Side-chain replacements in a nanobody designed against a DUF721 protein

The target was a bacterial DUF721 domain-containing protein.

Target sequence: MLAWPLACGHAVSKRTRAVDFAQGILRVEVPDAGWRTELQVLAPRYLAVMNRYTSESVKRIEFVTRPEQVQR

Starting nanobody, numbered sequentially rather than by an antibody scheme: QVQLVESGGGLVQSGDSLRLSCTASGRTISGYAMGWYRQAPGKRRELVADISSLGGTNYADSVKGRFTISRDNTKDTVYLQMNSLKPEDTAVYYCNARNFERDLDYWGKGTQVTVSS

This is the structural model for those sequences.
């Protein structure tokens, strides 16, 4: 996945995982709601860093608290 | 290094209000997520409310509508306004400061809140 570890730093990258990038939206899995809430407010800084070091524009980061299987 | 000191606890009657304060020293709380936790005897410590570094809030269901967390970064202080207190709110209330980017986690010594019926 893109430059997510470079943008968020070592401590955050150890507890998170970039799981998808489509249509300018980077989806990042986080451990719980407290992580999601704080990282959401930090996201503009992370976007600026990622867009500085990648040719693909990241428009938004979406934080998800845990994977959910899609059922049909 | 952050040192957290809680104040404002005490003994009150059911239905009363209290305001807890937690003041940080050593470093500013700017950049920290802050929270209030509580622990009653024989129970696990539980989240009451937290507030992000930029002011987004989250509350336990048991306190929604009654408690309000806020922060004043210029005074390095976080507050918990507790309204409509119930005996079930009786606990030691702890202040917490976390910086996720630096993997830092600090706790205060706690302040006792006792609500009599």
């Amino acid at each position: 996945m893109l430059a997510w570890p470079l943008a968020c730093g070592h401590a955050v990258s150890k507890r998170t995982r970039a799981v998808d990038f489509a249509q300018g939206i980077l989806r990042v899995e986080v451990p719980d709601a407290g992580w999601r809430t704080e990282l959401q407010v930090l996201a503009p800084r992370y976007l600026a860093v990622m867009n500085r070091y990648t040719s693909e524009s990241v428009k938004r980061i979406e934080f998800v608290t845990r994977p959910e299987q899609v059922q049909r | 290094q952050v040192q957290l000191v809680e104040s404002g606890g005490g003994l009150v009657q059911s239905g009363d209000s209290l305001r807890l304060s937690c003041t940080a020293s050593g470093r500013t709380i700017s950049g920290y997520a802050m929270g209030w936790y509580r622990q009653a005897p024989g129970k696990r410590r539980e989240l009451v409310a937290d507030i992000s570094s930029l002011g987004g809030t989250n509350y336990a269901d048991s306190v929604k509508g009654r408690f309000t967390i806020s922060r004043d970064n210029t005074k390095d202080t976080v507050y918990l306004q507790m309204n409509s207190l119930k005996p079930e709110d009786t606990a030691v209330y702890y202040c917490n400061a976390r910086n996720f980017e630096r993997d830092l986690d600090y706790w205060g010594k706690g302040t006792q809140v006792t609500v009599s019926s």

All structures and outcomes here were computed, so they express the predicted quality of an interface and rest on no experiment.

Step 1 made the replacement Phe100Leu in the binder's CDR3 and gave a predicted gain. The phenylalanine had rested against target Trp35 and Glu38, and the leucine kept both contacts while also reaching Leu39. Elsewhere, binder Leu47 met target Ala33, and binder Asp50 gained packing and a hydrogen bond with target Thr37. The smaller, branched side chain may have let the two surfaces settle together differently. This design became the parent, the best so far and the base for further replacements.

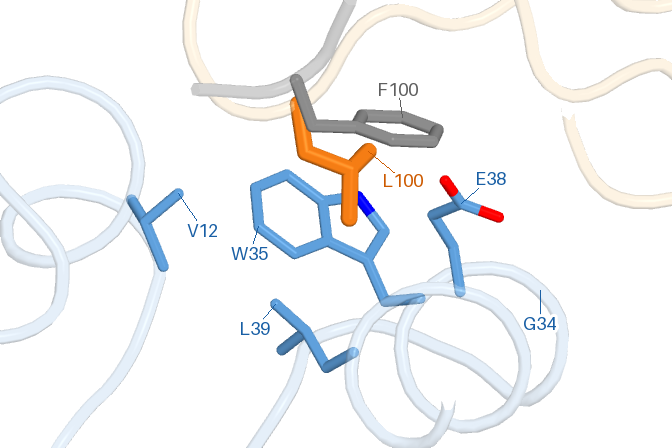
Phe100Leu beside target Trp35, Glu38 and Leu39, with the old side chain gray, the new one orange and target residues blue. These views use one predicted model apiece and draw its polar contacts as dashes; the text counts only contacts that most of the models share.

Step 2 combined Tyr32Phe, Leu100Phe and Glu101Gln, for a large predicted loss. The binder could no longer be placed reliably on the target. In the parent, binder Tyr32 had made no consistent contact, whereas Glu101 had packed against target Val12, Leu42 and Tyr46, formed a salt bridge with Arg45 and hydrogen-bonded to Tyr46. Glutamine has a similar shape but no charge, making the salt bridge a plausible casualty, although this step also undid the helpful leucine.

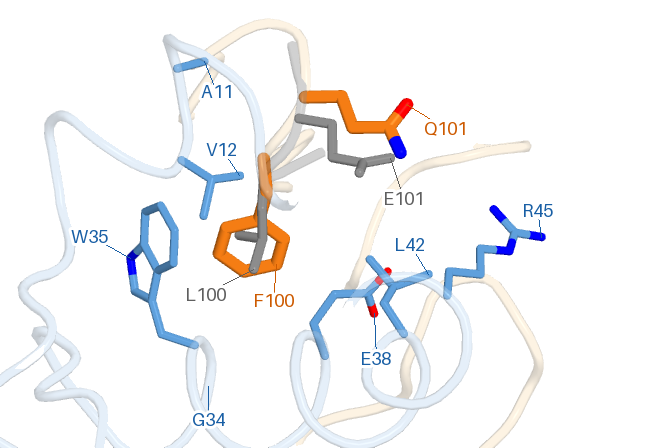
Leu100Phe and Glu101Gln near target Val12, Trp35, Glu38, Leu42 and Arg45.

In step 3, Asn58Phe in CDR2 was predicted to be neutral, and the parent was kept. The asparagine had both packed against and hydrogen-bonded to target Thr37, and the ring retained only the packing. Binder Asp50 also came close to the like-charged target Glu38. Extra hydrophobic bulk here apparently offered no net advantage.

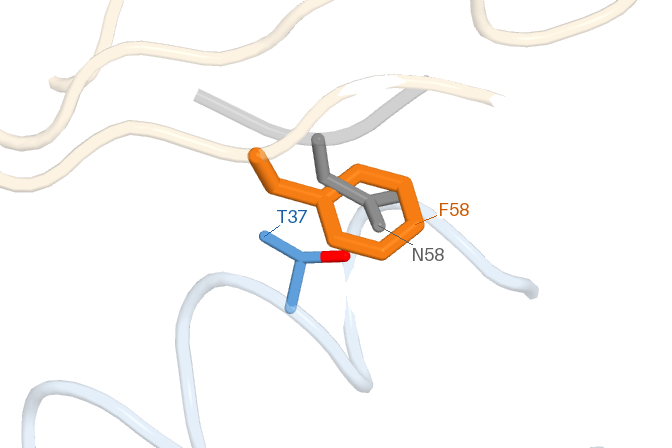
Asn58Phe next to target Thr37.

Step 4, Arg98Met in CDR3, was predicted to be strongly deleterious. The arginine had formed a salt bridge with target Asp32, and the variant had no dependable binding pose. Methionine is long and flexible but uncharged, which suggests that this parent relied on the arginine's charged, hydrogen-bonding tip.

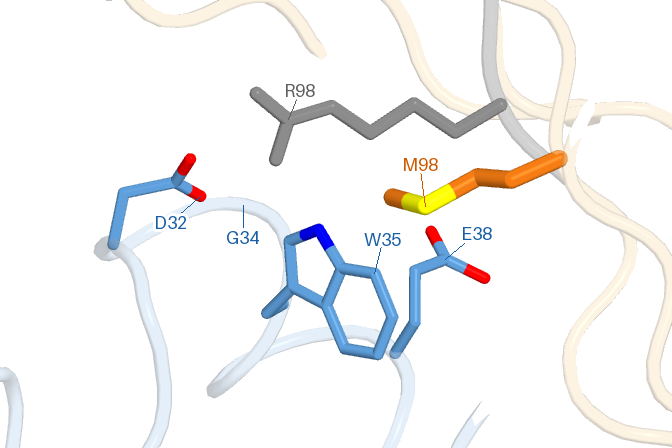
Arg98Met with target Asp32, Gly34, Trp35 and Glu38.

Ser52Lys in CDR2 brought a predicted loss in step 5. The small serine had sat against target Val41, and with lysine the binder's placement became uncertain. A long, charged side chain may have been hard to accommodate beside that hydrophobic residue.

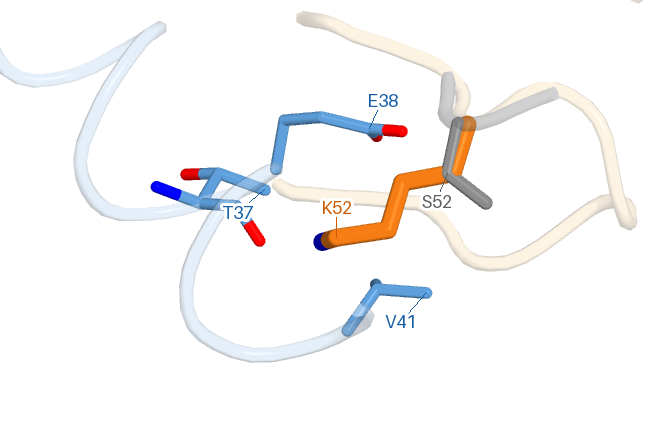
Ser52Lys overlaid on the parent's pose, near target Thr37, Glu38 and Val41.

Step 6 tried Asn58Ser, with essentially no predicted change. Serine preserved the hydrogen bond to target Thr37 but gave up the packing, the reverse of what phenylalanine had done. Either contact therefore seemed dispensable when the other remained. The parent kept Asn58.

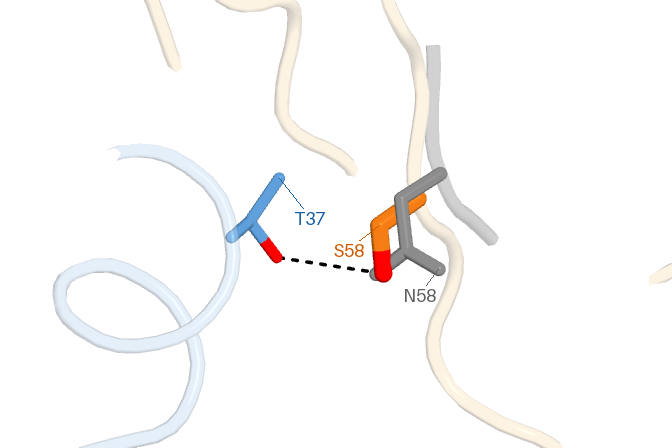
Asn58Ser beside target Thr37.

Asp50Glu, Arg98Gln and Asp103Gly together produced a large predicted loss in step 7. In the parent, binder Asp50 had hydrogen-bonded to target Thr37, Arg98 had paired with target Asp32, and Asp103 had formed salt bridges with target Lys14 and Arg15. No trustworthy complex emerged for the variant. Removing the CDR3 charge pairs was a likely cause, though the longer acid at position 50 could have contributed.

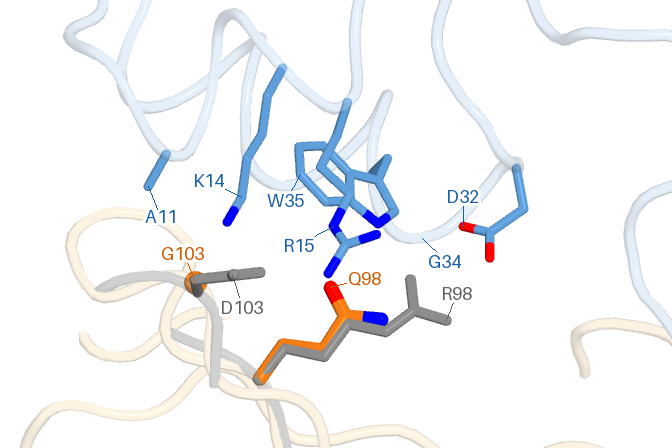
Arg98Gln and Asp103Gly overlaid on the parent's pose, near target Lys14, Arg15 and Asp32.

Step 8 introduced Leu100Arg, Arg102Gly and Asp103Val, a set predicted to be highly deleterious. The binding geometry was left unresolved. Binder Arg102 had only grazed target Ala11, but the other replacements put a charge where leucine had met target Trp35 and Leu39, and removed the acid facing target Lys14 and Arg15. Either could have hurt, as could a loop loosened by glycine.

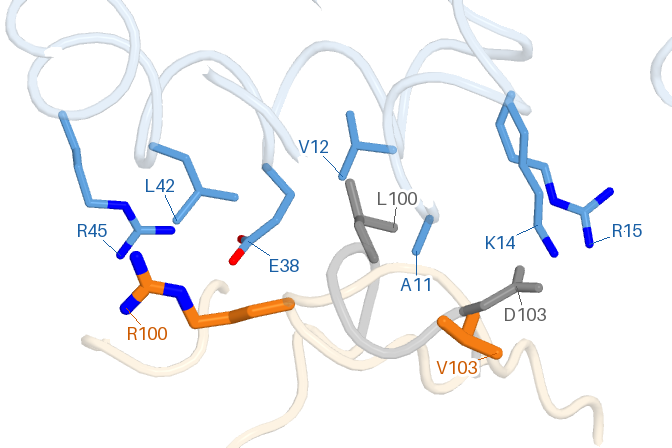
Leu100Arg and Asp103Val overlaid on the parent's pose, near target Lys14, Arg15, Glu38 and Leu42.

In step 9, Ser53Tyr, Arg98His and Glu101Met led to a large predicted loss. Binder Ser53 had been in only marginal contact with target Glu38, while Arg98 and Glu101 had supplied the salt bridges to target Asp32 and Arg45. Neither a mostly neutral histidine nor methionine would be expected to restore those pairs. With no credible pose, the tyrosine's effect could not be judged.

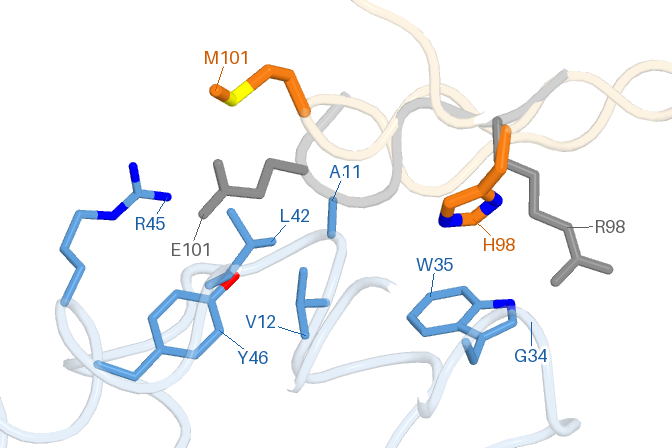
Glu101Met and Arg98His overlaid on the parent's pose, near target Trp35, Leu42, Arg45 and Tyr46.

Step 10, comprising Asn58Gln, Arg98Ile and Glu101Tyr, was predicted to be severely deleterious. The binder found no convincing position. Because position 58 had tolerated other side chains, suspicion fell on the loss of the charged partners for target Asp32 and Arg45. The parent still carried only Phe100Leu.

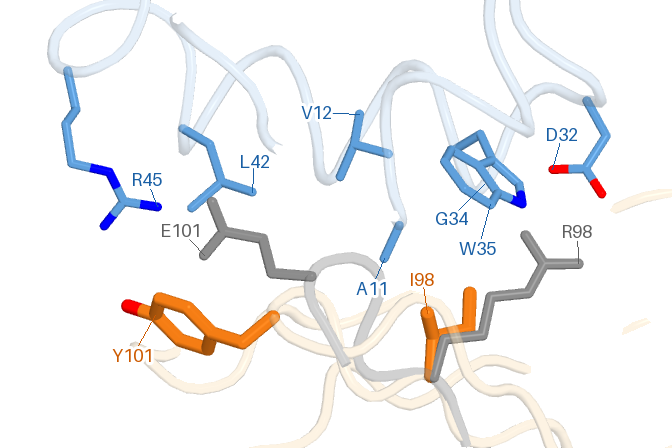
Glu101Tyr and Arg98Ile overlaid on the parent's pose, near target Val12, Asp32, Trp35 and Arg45.

Step 11 joined Asp50Phe, Ser53His and Leu100Phe, and was predicted to be beneficial. Binder Phe50 exchanged the hydrogen bond to target Thr37 for packing across Gly34, Thr37 and Glu38. Glycine leaves an open patch on a helix, which a flat ring can cover. Binder His53 hydrogen-bonded to target Glu38, including through the backbone, and packed against Glu38 and Leu42. Binder Phe100 kept target Trp35 and Glu38 but no longer reached Leu39.

The pose also shifted. Binder Ser52 gained contact with target Glu38, while the links from binder Leu47 to target Ala33 and from binder Arg98 to target Asp32 disappeared, as did the Asn58 hydrogen bond. Broader CDR2 packing probably outweighed these losses, though no single replacement was isolated. All three passed into the new parent.

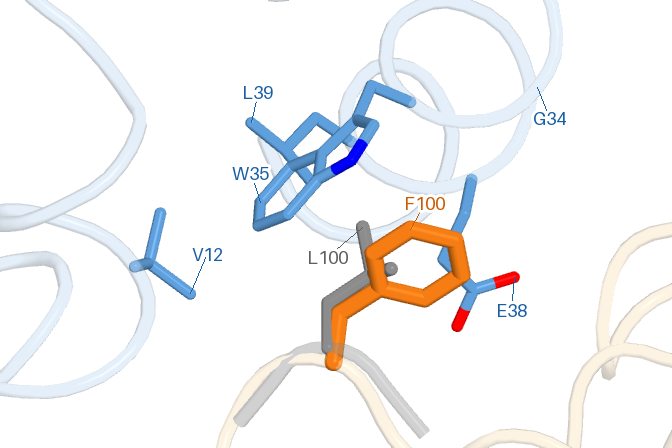
Leu100Phe among target Val12, Gly34, Trp35, Glu38 and Leu39.

Phe50Asp, Leu54Ser and Glu101Phe made up step 12 and gave a large predicted loss. The variant could not be positioned with confidence. It lacked the ring over target Gly34, the leucine against target Val41, and the carboxylate that had engaged target Arg45 and Tyr46. Weakening both loops at once was presumably more than the interface could absorb.

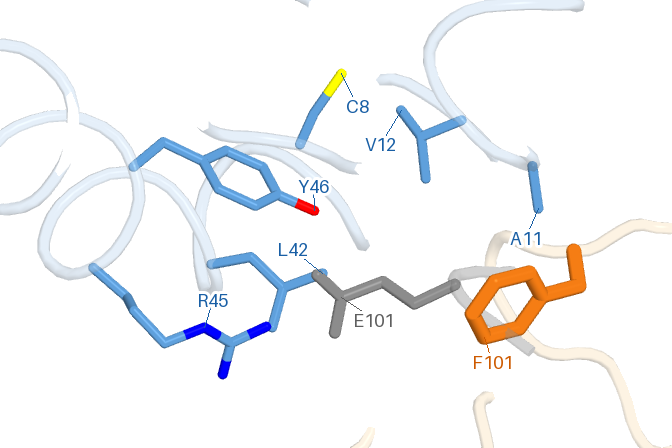
Glu101Phe overlaid on the parent's pose, near target Val12, Leu42, Arg45 and Tyr46.

Step 13 made Phe50Leu alone, and the result was a predicted loss. Leucine still touched target Gly34 and Thr37 and added target Ala33, but both it and binder Ser52 lost their packing against Glu38. Hydrophobicity alone thus seemed insufficient, with the broad aromatic ring better suited to this stretch of helix.

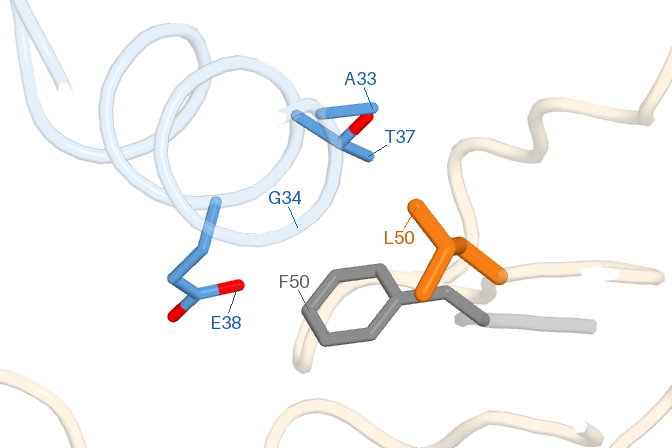
Phe50Leu against target Ala33, Gly34, Thr37 and Glu38.

In step 14, Phe50Asp, His53Ser and Gly56Ser were predicted to be deleterious. Binder Asp50 merely brushed the target helix. Ser53 retained the hydrogen bonds to target Glu38 but not the histidine's packing against Glu38 and Leu42, and Ser56 made only faint contact with target Thr37 and Val41. Since those hydrogen bonds survived, reduced packing was the likelier explanation.

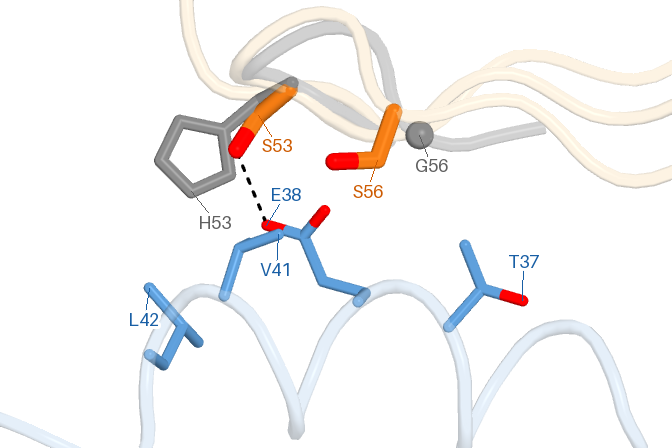
His53Ser and Gly56Ser with target Thr37, Glu38, Val41 and Leu42.

Step 15 brought in Phe50His, His53Lys and Arg98Asn, at a predicted loss. Binder His50 packed against target Thr37 and Glu38 and hydrogen-bonded to the latter, but left Gly34. Lys53 found no lasting partner despite the nearby acid. Asn98 removed a close approach between binder Arg98 and the like-charged target Arg15, yet only skimmed Glu38. Binder Asn58 gained packing with target Thr37, while Ser52 lost target Glu38 and Leu54 lost target Val41. Seemingly favorable changes in charge appeared not to compensate for a looser CDR2 fit.

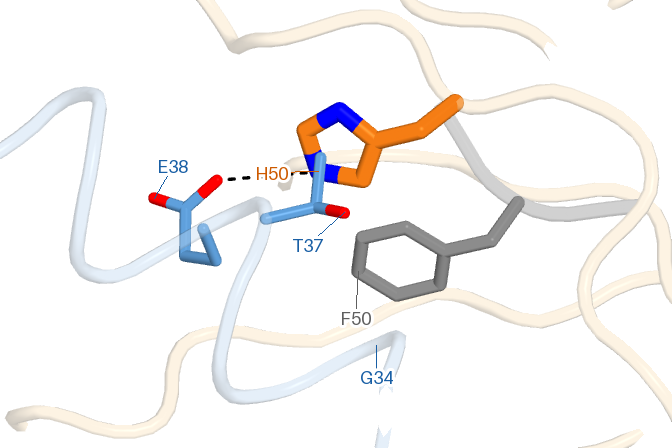
Phe50His beside target Gly34, Thr37 and Glu38.

For step 16, Phe50Leu, Ser52Trp and Thr57Phe, the prediction was a large loss. No well-defined complex remained. Binder Thr57 had scarcely reached target Thr37, but Ser52 had been tucked against target Glu38 and Val41, where tryptophan probably lacked room. That reading agreed with the earlier lysine result, although Phe50Leu had been unfavorable by itself.

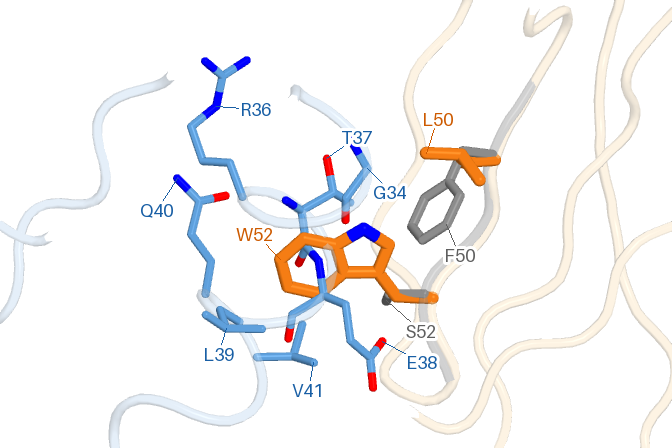
Ser52Trp and Phe50Leu overlaid on the parent's pose, near target Gly34, Thr37, Glu38 and Val41.

Step 17, Gly56Gln in CDR2, yielded a predicted gain. Glycine had hardly contacted target Thr37, whereas glutamine lay against Thr37 and Val41 and hydrogen-bonded to Gln40. Its length apparently spanned a gap that serine had not, pairing a nonpolar stem with a polar tip. The replacement was kept.

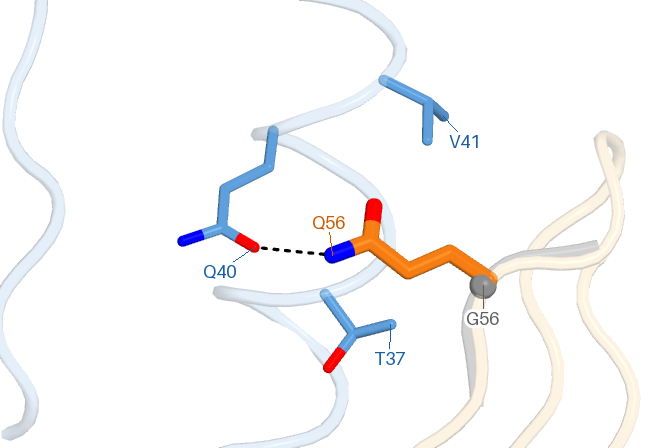
Gly56Gln with target Thr37, Gln40 and Val41.

The best design overall came from step 17 and carried Asp50Phe, Ser53His and Gly56Gln, with position 100 back at its original phenylalanine. It represented a large predicted gain over the start, and its interface was modelled with moderate confidence.

Final sequence: QVQLVESGGGLVQSGDSLRLSCTASGRTISGYAMGWYRQAPGKRRELVAFISHLGQTNYADSVKGRFTISRDNTKDTVYLQMNSLKPEDTAVYYCNARNFERDLDYWGKGTQVTVSS

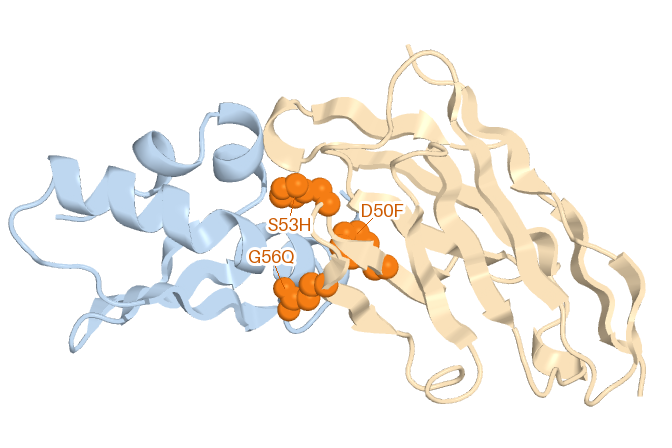
The whole final complex, with the target pale blue, the binder pale orange and side chains differing from the start as orange spheres.

The predictions favored a binder whose CDR2 covered the target helix from Gly34 to Leu42. That meant phenylalanine at position 50 over target Gly34, Thr37 and Glu38, a small serine at 52, histidine at 53 to both pack against and hydrogen-bond to target Glu38, and glutamine at 56 to reach target Gln40. Binder Leu54 rested against target Val41, though it was never replaced alone. Position 58 was tolerant in the earlier pose.

In CDR3, the predictions favored a hydrophobic residue at 100 against target Trp35. Leucine beat phenylalanine in the starting design but was untested with the final CDR2. The better designs all kept Glu101 facing target Arg45 and Tyr46, and Asp103 facing target Lys14, although these acids were only ever replaced in combinations. Binder Arg98 mattered while it paired with target Asp32, and its value after the pose shifted was unclear. The changes to avoid, on this computed evidence, were bulk at 52, smaller or charged substitutes for the rings at 50 and 53, and removal of the CDR3 salt bridges.